The target is a DUF2190 family protein from the cyanobacterial order Oscillatoriales.

Target sequence: MPITNYDLIIEKSYEPGELVTLDDAQIWTFTNGTDAILPFGIGVVAGTGEGATGKVIIPADANGKFEGIVYATDTFEKRSGYTLDDATGRVGYPKDREVSIVRRGVIAVFIDSDVSRGDPVYLRHTATPGTTGIAGCFRKDADTANAIAINNATFLKSVAAPTAGEMAIGIVELRMINATV

Starting minibinder, 94 residues: SPPHFFEENFGELKRIIEEAARDEPEDLRQLIMRGTMVFIDHYDGQLLTEEIIAKIVKKIRGRYRAMGPKGLDEERLEEIVRRIADRSNALVLQ

Folding the sequences together gives this model.
Amino acid sequence: MPITNYDLIIEKSYEPGELVTLDDAQIWTFTNGTDAILPFGIGVVAGTGEGATGKVIIPADANGKFEGIVYATDTFEKRSGYTLDDATGRVGYPKDREVSIVRRGVIAVFIDSDVSRGDPVYLRHTATPGTTGIAGCFRKDADTANAIAINNATFLKSVAAPTAGEMAIGIVELRMINATV
Amino acid sequence: SPPHFFEENFGELKRIIEEAARDEPEDLRQLIMRGTMVFIDHYDGQLLTEEIIAKIVKKIRGRYRAMGPKGLDEERLEEIVRRIADRSNALVLQ
């Protein structure tokens, strides 16, 4: 008889942008507002400027409005709506395509630091020389001032520091923002 | 118009990959399937060169190592990916 519990679910191997659990996720549709592939498993912020409504972009500074995490909706048996960046091996949504963004749920993400279960989640917006982390990857701290805290997120699994030249894969619980202003 | 090689040969490509990786652990089989399919689809109808084979191997190796302290026979992984590429290239050339 199959046993489903937290340890079995967390120990599975996930690709960036895969949902760990399907029954408690909120997913919104945006448009890729960048000039490039929007990789699965990165965090995105609201597009800015004229015509940016409904677009998401890779974070560029500390001021972006966090919108969620890029969800990998395709399977290899029904491939559609994504493309490969063969220089980096990353997969994501091409320029101007509709993208699925997880607003709440447990999802696999790119990380560029070691993380511990329960650690706070930071979203990198600025690359640090000598590291392999990209804008949009996640980590346990601000990396001086190159990443910003995401208040509604927690790492669920301890992951060792990434191998040089690569990012690793972390598991983040993303909770709904209960904001009022 | 774009070529349709990947779509037209999806079932055969899946069989090729499954056969080549059949003796590997389940998680490695999944990574081989995903890693090879995404490159074959990207290059859709073009030959998989030695440079592309190296990229596929690098992707699969990096992901498998990220799953924890598991032994990986890198020479065997390269052999598996090369066999997949050779058979995919044979389909392209027919």

The target's site combines strand residues (L84, G89, V91, F110, A168, I169) with loop residues (S13, Y14, E15, P16, E18, F40, F76, E77, D86, E166, M167). All structures and binding outcomes here are predictions, with no affinity measurements behind them. Each variant makes replacements in the binder and is compared with the running best, initially the starting design.

## Variant 1

What does Y43→F/K55→A/K59→R, spanning helices 2 and 3, do to the starting design?

The combination is predicted to be deleterious and is dropped. It removes a hydroxyl and a positive charge and exchanges one basic side chain for another. Neither design can be placed reliably on the target, so contacts cannot explain the difference.

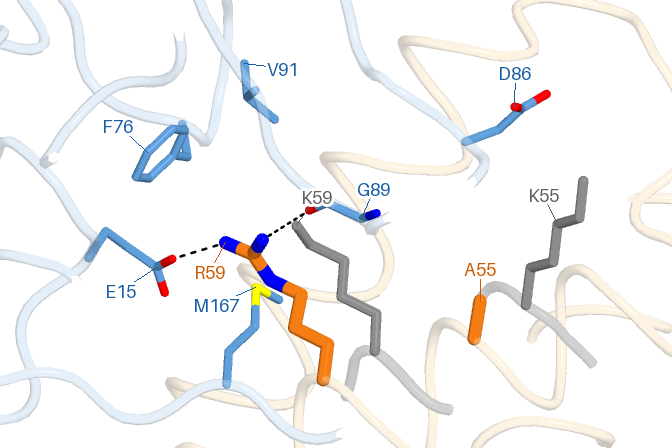
K59→R and K55→A with target E15, F76, D86, G89, V91 and M167, showing old side chains in gray, new ones in orange and target residues in blue. Dashes in these pictures mark polar contacts in a single prediction; the description keeps to bonds found in a majority of the models.

## Variant 2

Does G11→D, in helix 1, make a difference?

Predicted binding is stronger, and this becomes the running best. The binder now has a credible position on the target, although its D11 makes no lasting contact there. The effect may be indirect: glycine is very flexible, and replacing it could steady the helix.

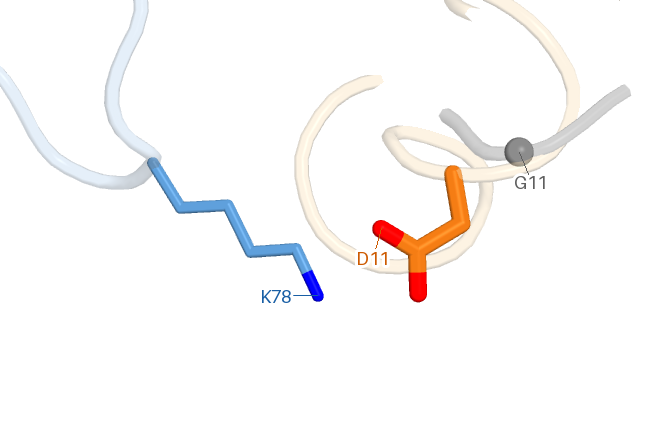
G11→D, shown with target K78.

## Variant 3

What follows when F39→Y adds a hydroxyl to a ring in helix 2?

The modelled interaction gets stronger, and Y39 is carried forward. Phenylalanine rests against target L84 and D86, whereas tyrosine stays against L84 and hydrogen-bonds to the D86 backbone. Binder A66 also comes into contact with target A168. The hydroxyl plausibly helps by adding a polar contact while preserving the ring's hydrophobic one.

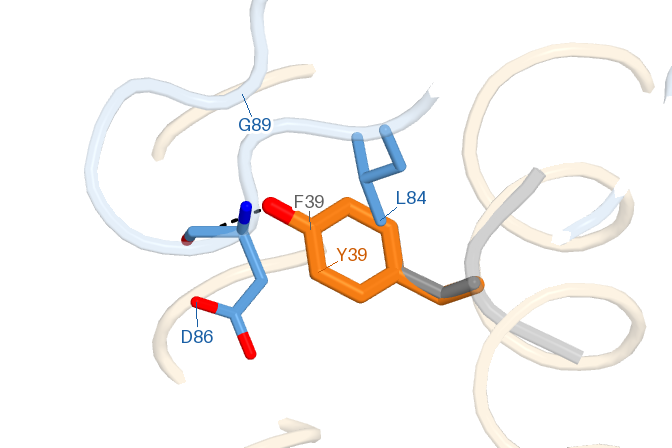
F39→Y beside target L84, D86 and G89.

## Variant 4

How does Q30→R/K59→F, in helices 2 and 3, fare?

The pair is predicted to boost binding and enters the running best. Binder Q30 has no consistent partner, but arginine reaches the target's S13 backbone and forms a salt bridge with its E18. At binder position 59, phenylalanine gives up lysine's hydrogen bond to the target G89 backbone and lies across G89 and V91, a nonpolar surface suited to a ring.

Elsewhere, binder R65 gains a salt bridge to target E166, while binder R34 loses one to target E18 and binder Y39 loses its hydrogen bond. Neither replacement can be credited alone.

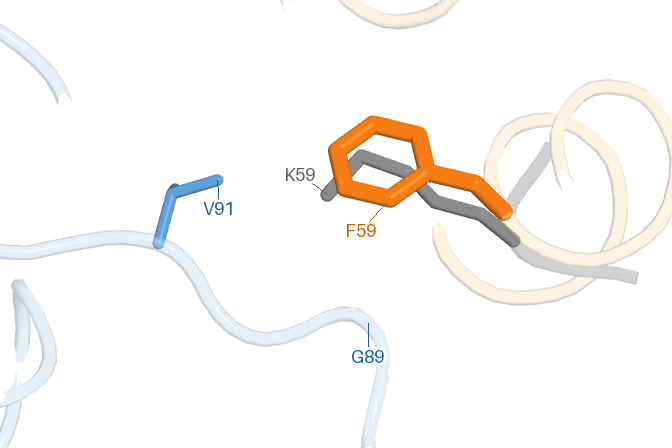
K59→F with target G89 and V91.

## Variant 5

What happens when Y39→L puts a branched aliphatic side chain in helix 2?

Predicted binding is much weaker, so tyrosine stays. Its ring sits against target L84, and with leucine the binder no longer has a dependable placement. Hydrophobicity alone seems insufficient here; the ring's reach or flat shape may matter.

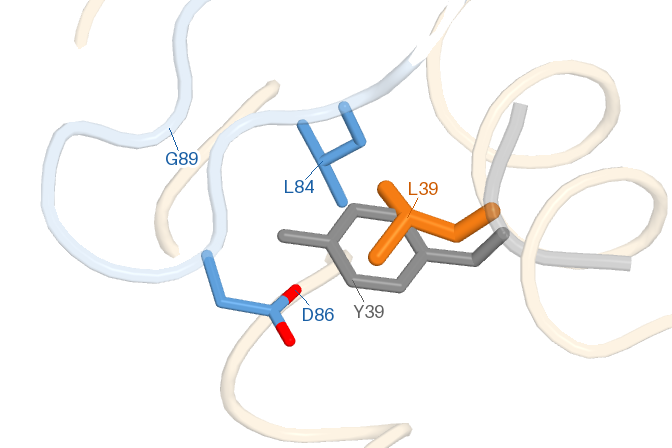
Y39→L, shown with target L84, D86 and G89.

## Variant 6

What is the effect of R34→M/K55→R, in helices 2 and 3?

It is expected to reduce affinity, and the running best stands. Binder R34 lies against target E15, F76 and Y82, with a salt bridge to E15 and a hydrogen bond to T75. Methionine retains only F76, and binder R30 loses its bond to the target S13 backbone. Either basic residue at binder position 55 pairs with target D86, so position 34 is the likelier source of the loss.

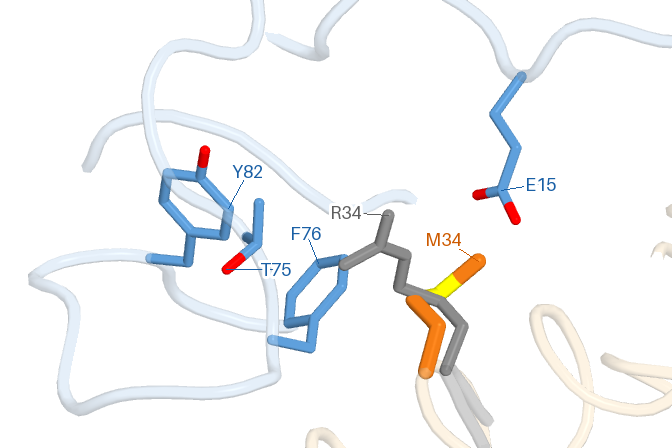
R34→M among target E15, T75, F76 and Y82.

## Variant 7

How does the design respond to Y39→V/Y43→K, which replaces two tyrosines in helix 2?

The modelled interaction gets far weaker, and both tyrosines are retained. In the running best, Y39 contacts target L84, while Y43 leans on target D86 and hydrogen-bonds to it. The variant cannot be positioned with confidence. Losing both rings probably strips this patch of its packing, though their separate shares are unknown.

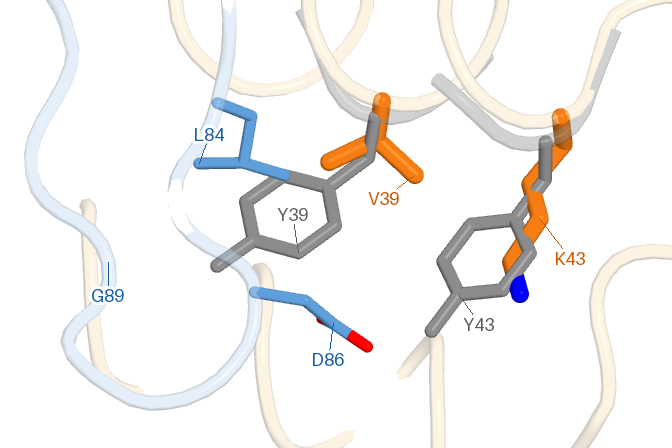
Y39→V/Y43→K laid onto the earlier design's pose, with target L84, D86 and G89.

## Variant 8

What does R34→M do in helix 2 on its own?

It is predicted to diminish binding sharply and is set aside. Methionine meets target F76 and V91 but gives up arginine's contacts with E15, T75 and Y82. Binder R30, L31 and A66 also lose interactions with target S13, E15 and I169, respectively. A slim nonpolar chain may cover this partly acidic, partly aromatic patch poorly.

The milder loss in variant 6 suggests that K55→R compensates somewhat in that setting, although its unchanged contacts do not show how.

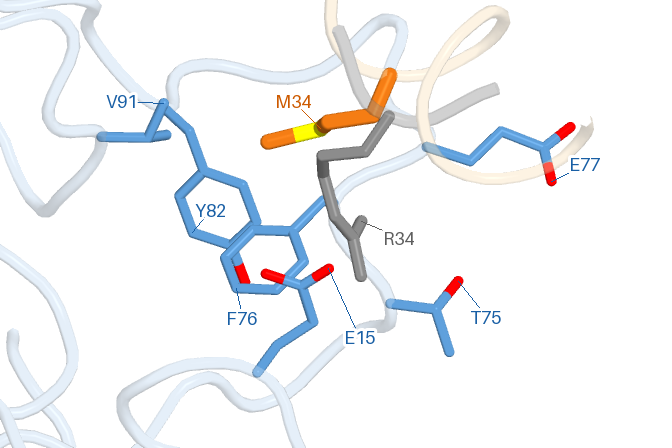
R34→M with target E15, T75, F76, E77, Y82 and V91.

## Variant 9

Which way, if any, does D27→S/R30→K in helix 2 move the design?

Predicted binding is weaker, and neither replacement is kept. Serine loses aspartate's hydrogen bond to target S13. Lysine only grazes target E15, where arginine bonds to S13 and E18. Binder K70 also lets go of target S13, though binder M67 gains contacts with target Y14 and I169. The shorter side chains may lack the reach for this loop, but their effects are not separated.

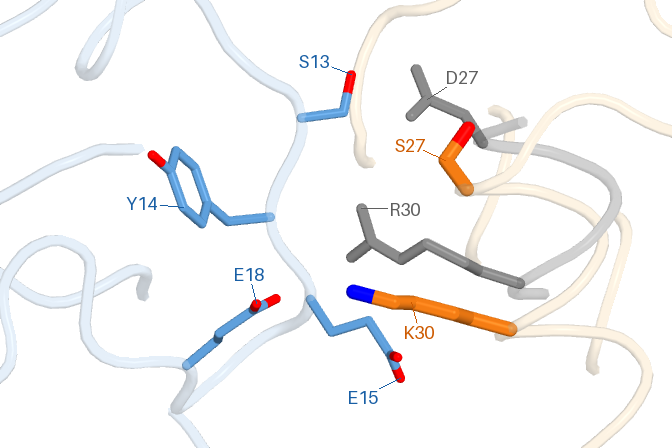
D27→S/R30→K near target S13, Y14, E15 and E18.

## Variant 10

What comes of H42→M, which trades a ring for a flexible chain in helix 2?

It is predicted to be strongly deleterious, so histidine remains. Both side chains contact target L84 and D86, leaving the loss unexplained locally. Farther away, binder A66 loses its backbone hydrogen bond with target I169, and binder R63 gains a bond to the target G89 backbone. The binder may therefore sit differently.

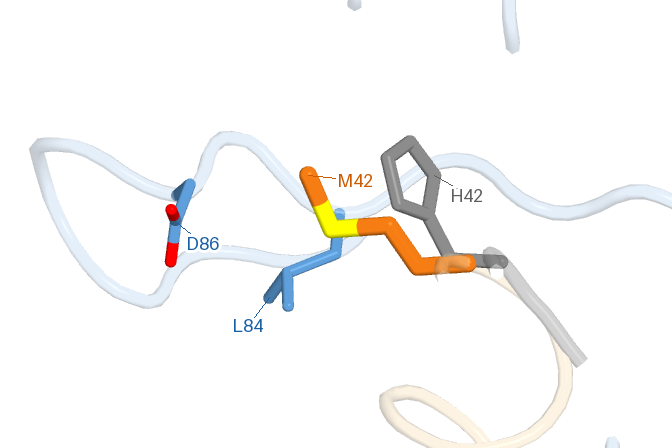
H42→M beside target L84 and D86.

## Variant 11

Does it matter when Y43→F alone removes a hydroxyl from helix 2?

The replacement is predicted to be neutral, and the running best keeps tyrosine. Phenylalanine loses the hydrogen bond to target D86 but still rests against it, while binder K55 trades its packing on that residue for a bond to its backbone. The hydroxyl appears dispensable, perhaps because the ring and the lysine still engage the aspartate.

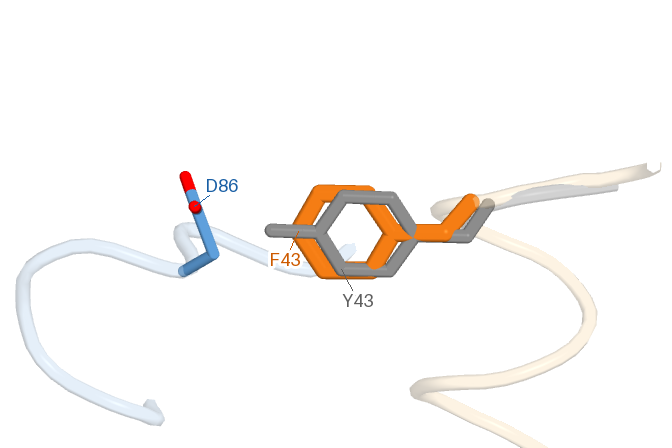
Y43→F next to target D86.

## Variant 12

How does R63→V, in helix 3, affect the interaction?

The modelled interaction gets weaker, so arginine stays. It presses against target P16, whereas valine only brushes E15, P16 and I169. Binder D27 and R30 both lose hydrogen bonds to target S13, although binder M67 gains contact with target Y14. Valine may be too short to support the binder against this loop.

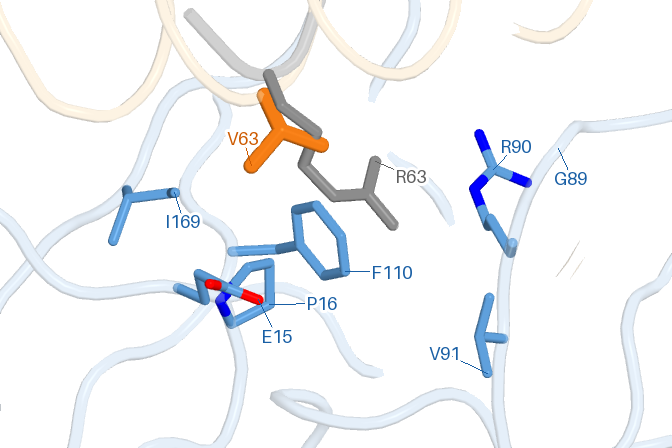
R63→V with target E15, P16, G89, R90, V91, F110 and I169.

## Variant 13

What results from Y39→F/D41→V/A66→F, across helices 2 and 3?

The set is expected to reduce affinity greatly and is discarded. Binder position 39 still contacts target L84, and position 41 only skims target R79 with either side chain. The clearest change is at binder A66, which nestles against target A168 and I169 and shares a backbone hydrogen bond with I169. Phenylalanine holds none of these contacts.

Its bulk may keep the backbones apart, although it is not tested alone and Y39→F also reverses an earlier gain. New salt bridges from binder D44 and R61 to target R79 and E166, respectively, do not make up the loss.

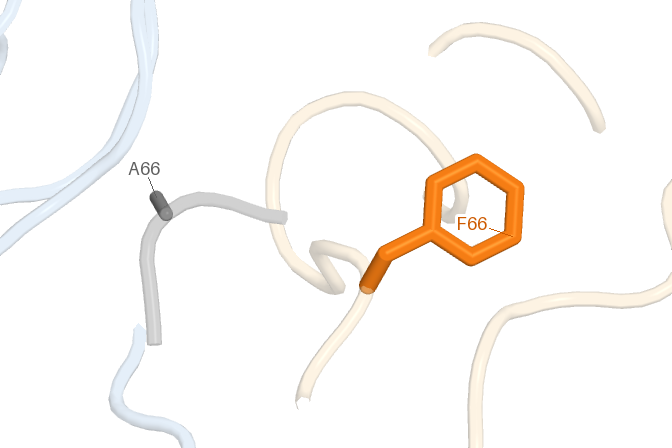
A66→F, with the old binder laid onto the new pose and no target residue near enough to draw.

## Variant 14

What about R34→Y/P69→L/E79→R, in helix 2, a loop and helix 4?

This combination is predicted to be beneficial and becomes the running best. Tyrosine lies against target E15, F76 and V91, giving up arginine's E15 salt bridge and its contacts with T75 and Y82. Unlike methionine, it stays in contact with E15, which suggests that covering this patch matters more than carrying a charge.

Binder L69 just grazes target S13, where proline has no stable contact, and binder position 79 has no steady partner before or after. Binder K14 gains a salt bridge to target E77 and binder M67 meets target I169, while binder L31 and K70 lose their contacts with target E15 and S13. The gain cannot be assigned to any one replacement.

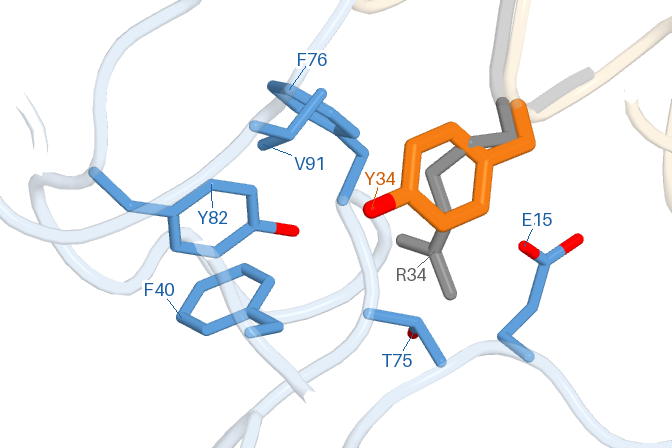
R34→Y among target E15, F40, T75, F76, Y82 and V91.

## Variant 15

How does H42→L, in helix 2, compare with the running best?

It is predicted to diminish binding and is not adopted. Leucine contacts target L84 and D86, as histidine does. Binder Y43 stops packing against target D86, while binder F59 gains contact with target L84. Since methionine also fares worse here, histidine's flat shape or polarity may matter, but the contacts do not settle why.

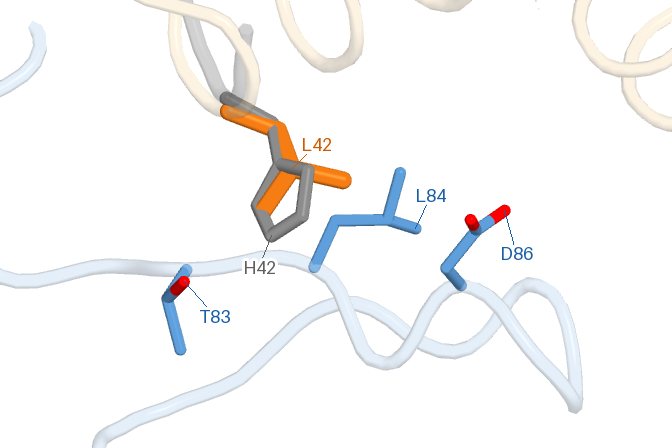
H42→L with target T83, L84 and D86.

## What the predictions favor

The best design overall is variant 14, which carries G11→D/Q30→R/R34→Y/F39→Y/K59→F/P69→L/E79→R. Its interface is confidently modelled, and its predicted binding is far stronger than that of the start.

Final sequence: SPPHFFEENFDELKRIIEEAARDEPEDLRRLIMYGTMVYIDHYDGQLLTEEIIAKIVKFIRGRYRAMGLKGLDEERLERIVRRIADRSNALVLQ

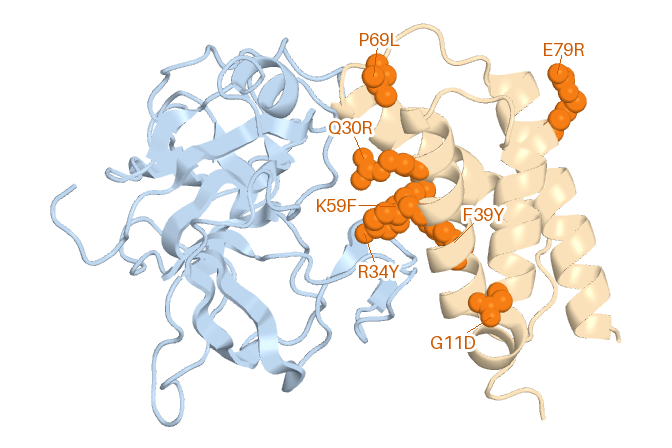
The whole final complex, with the target in pale blue, the binder in pale orange and side chains that differ from the start as orange spheres.

Helices 2 and 3 carry most of the modelled interface. The predictions favor rings over the target's L84, D86, G89 and V91: tyrosine at binder position 39, histidine at 42, tyrosine or phenylalanine at 43, and phenylalanine at 59, supported by nonpolar V38. At binder position 34, they favor a large side chain spanning target E15 and F76, such as tyrosine or arginine.

Around this center, the favored design meets acidic residues with basic ones: binder K14, R30, K55, R63 and R65 pair with target E77, E18, D86, E15 and E166, respectively. Binder D27 hydrogen-bonds to target S13, and the small binder A66 sits backbone to backbone with target I169. Away from the contacts, aspartate is preferred to glycine at binder position 11.

The predictions argue against aliphatic replacements at binder positions 39 and 42, methionine at 34 and valine at 63. With less certainty, because the replacements come in groups, they also disfavor shorter side chains at 27 and 30 and a bulky one at 66.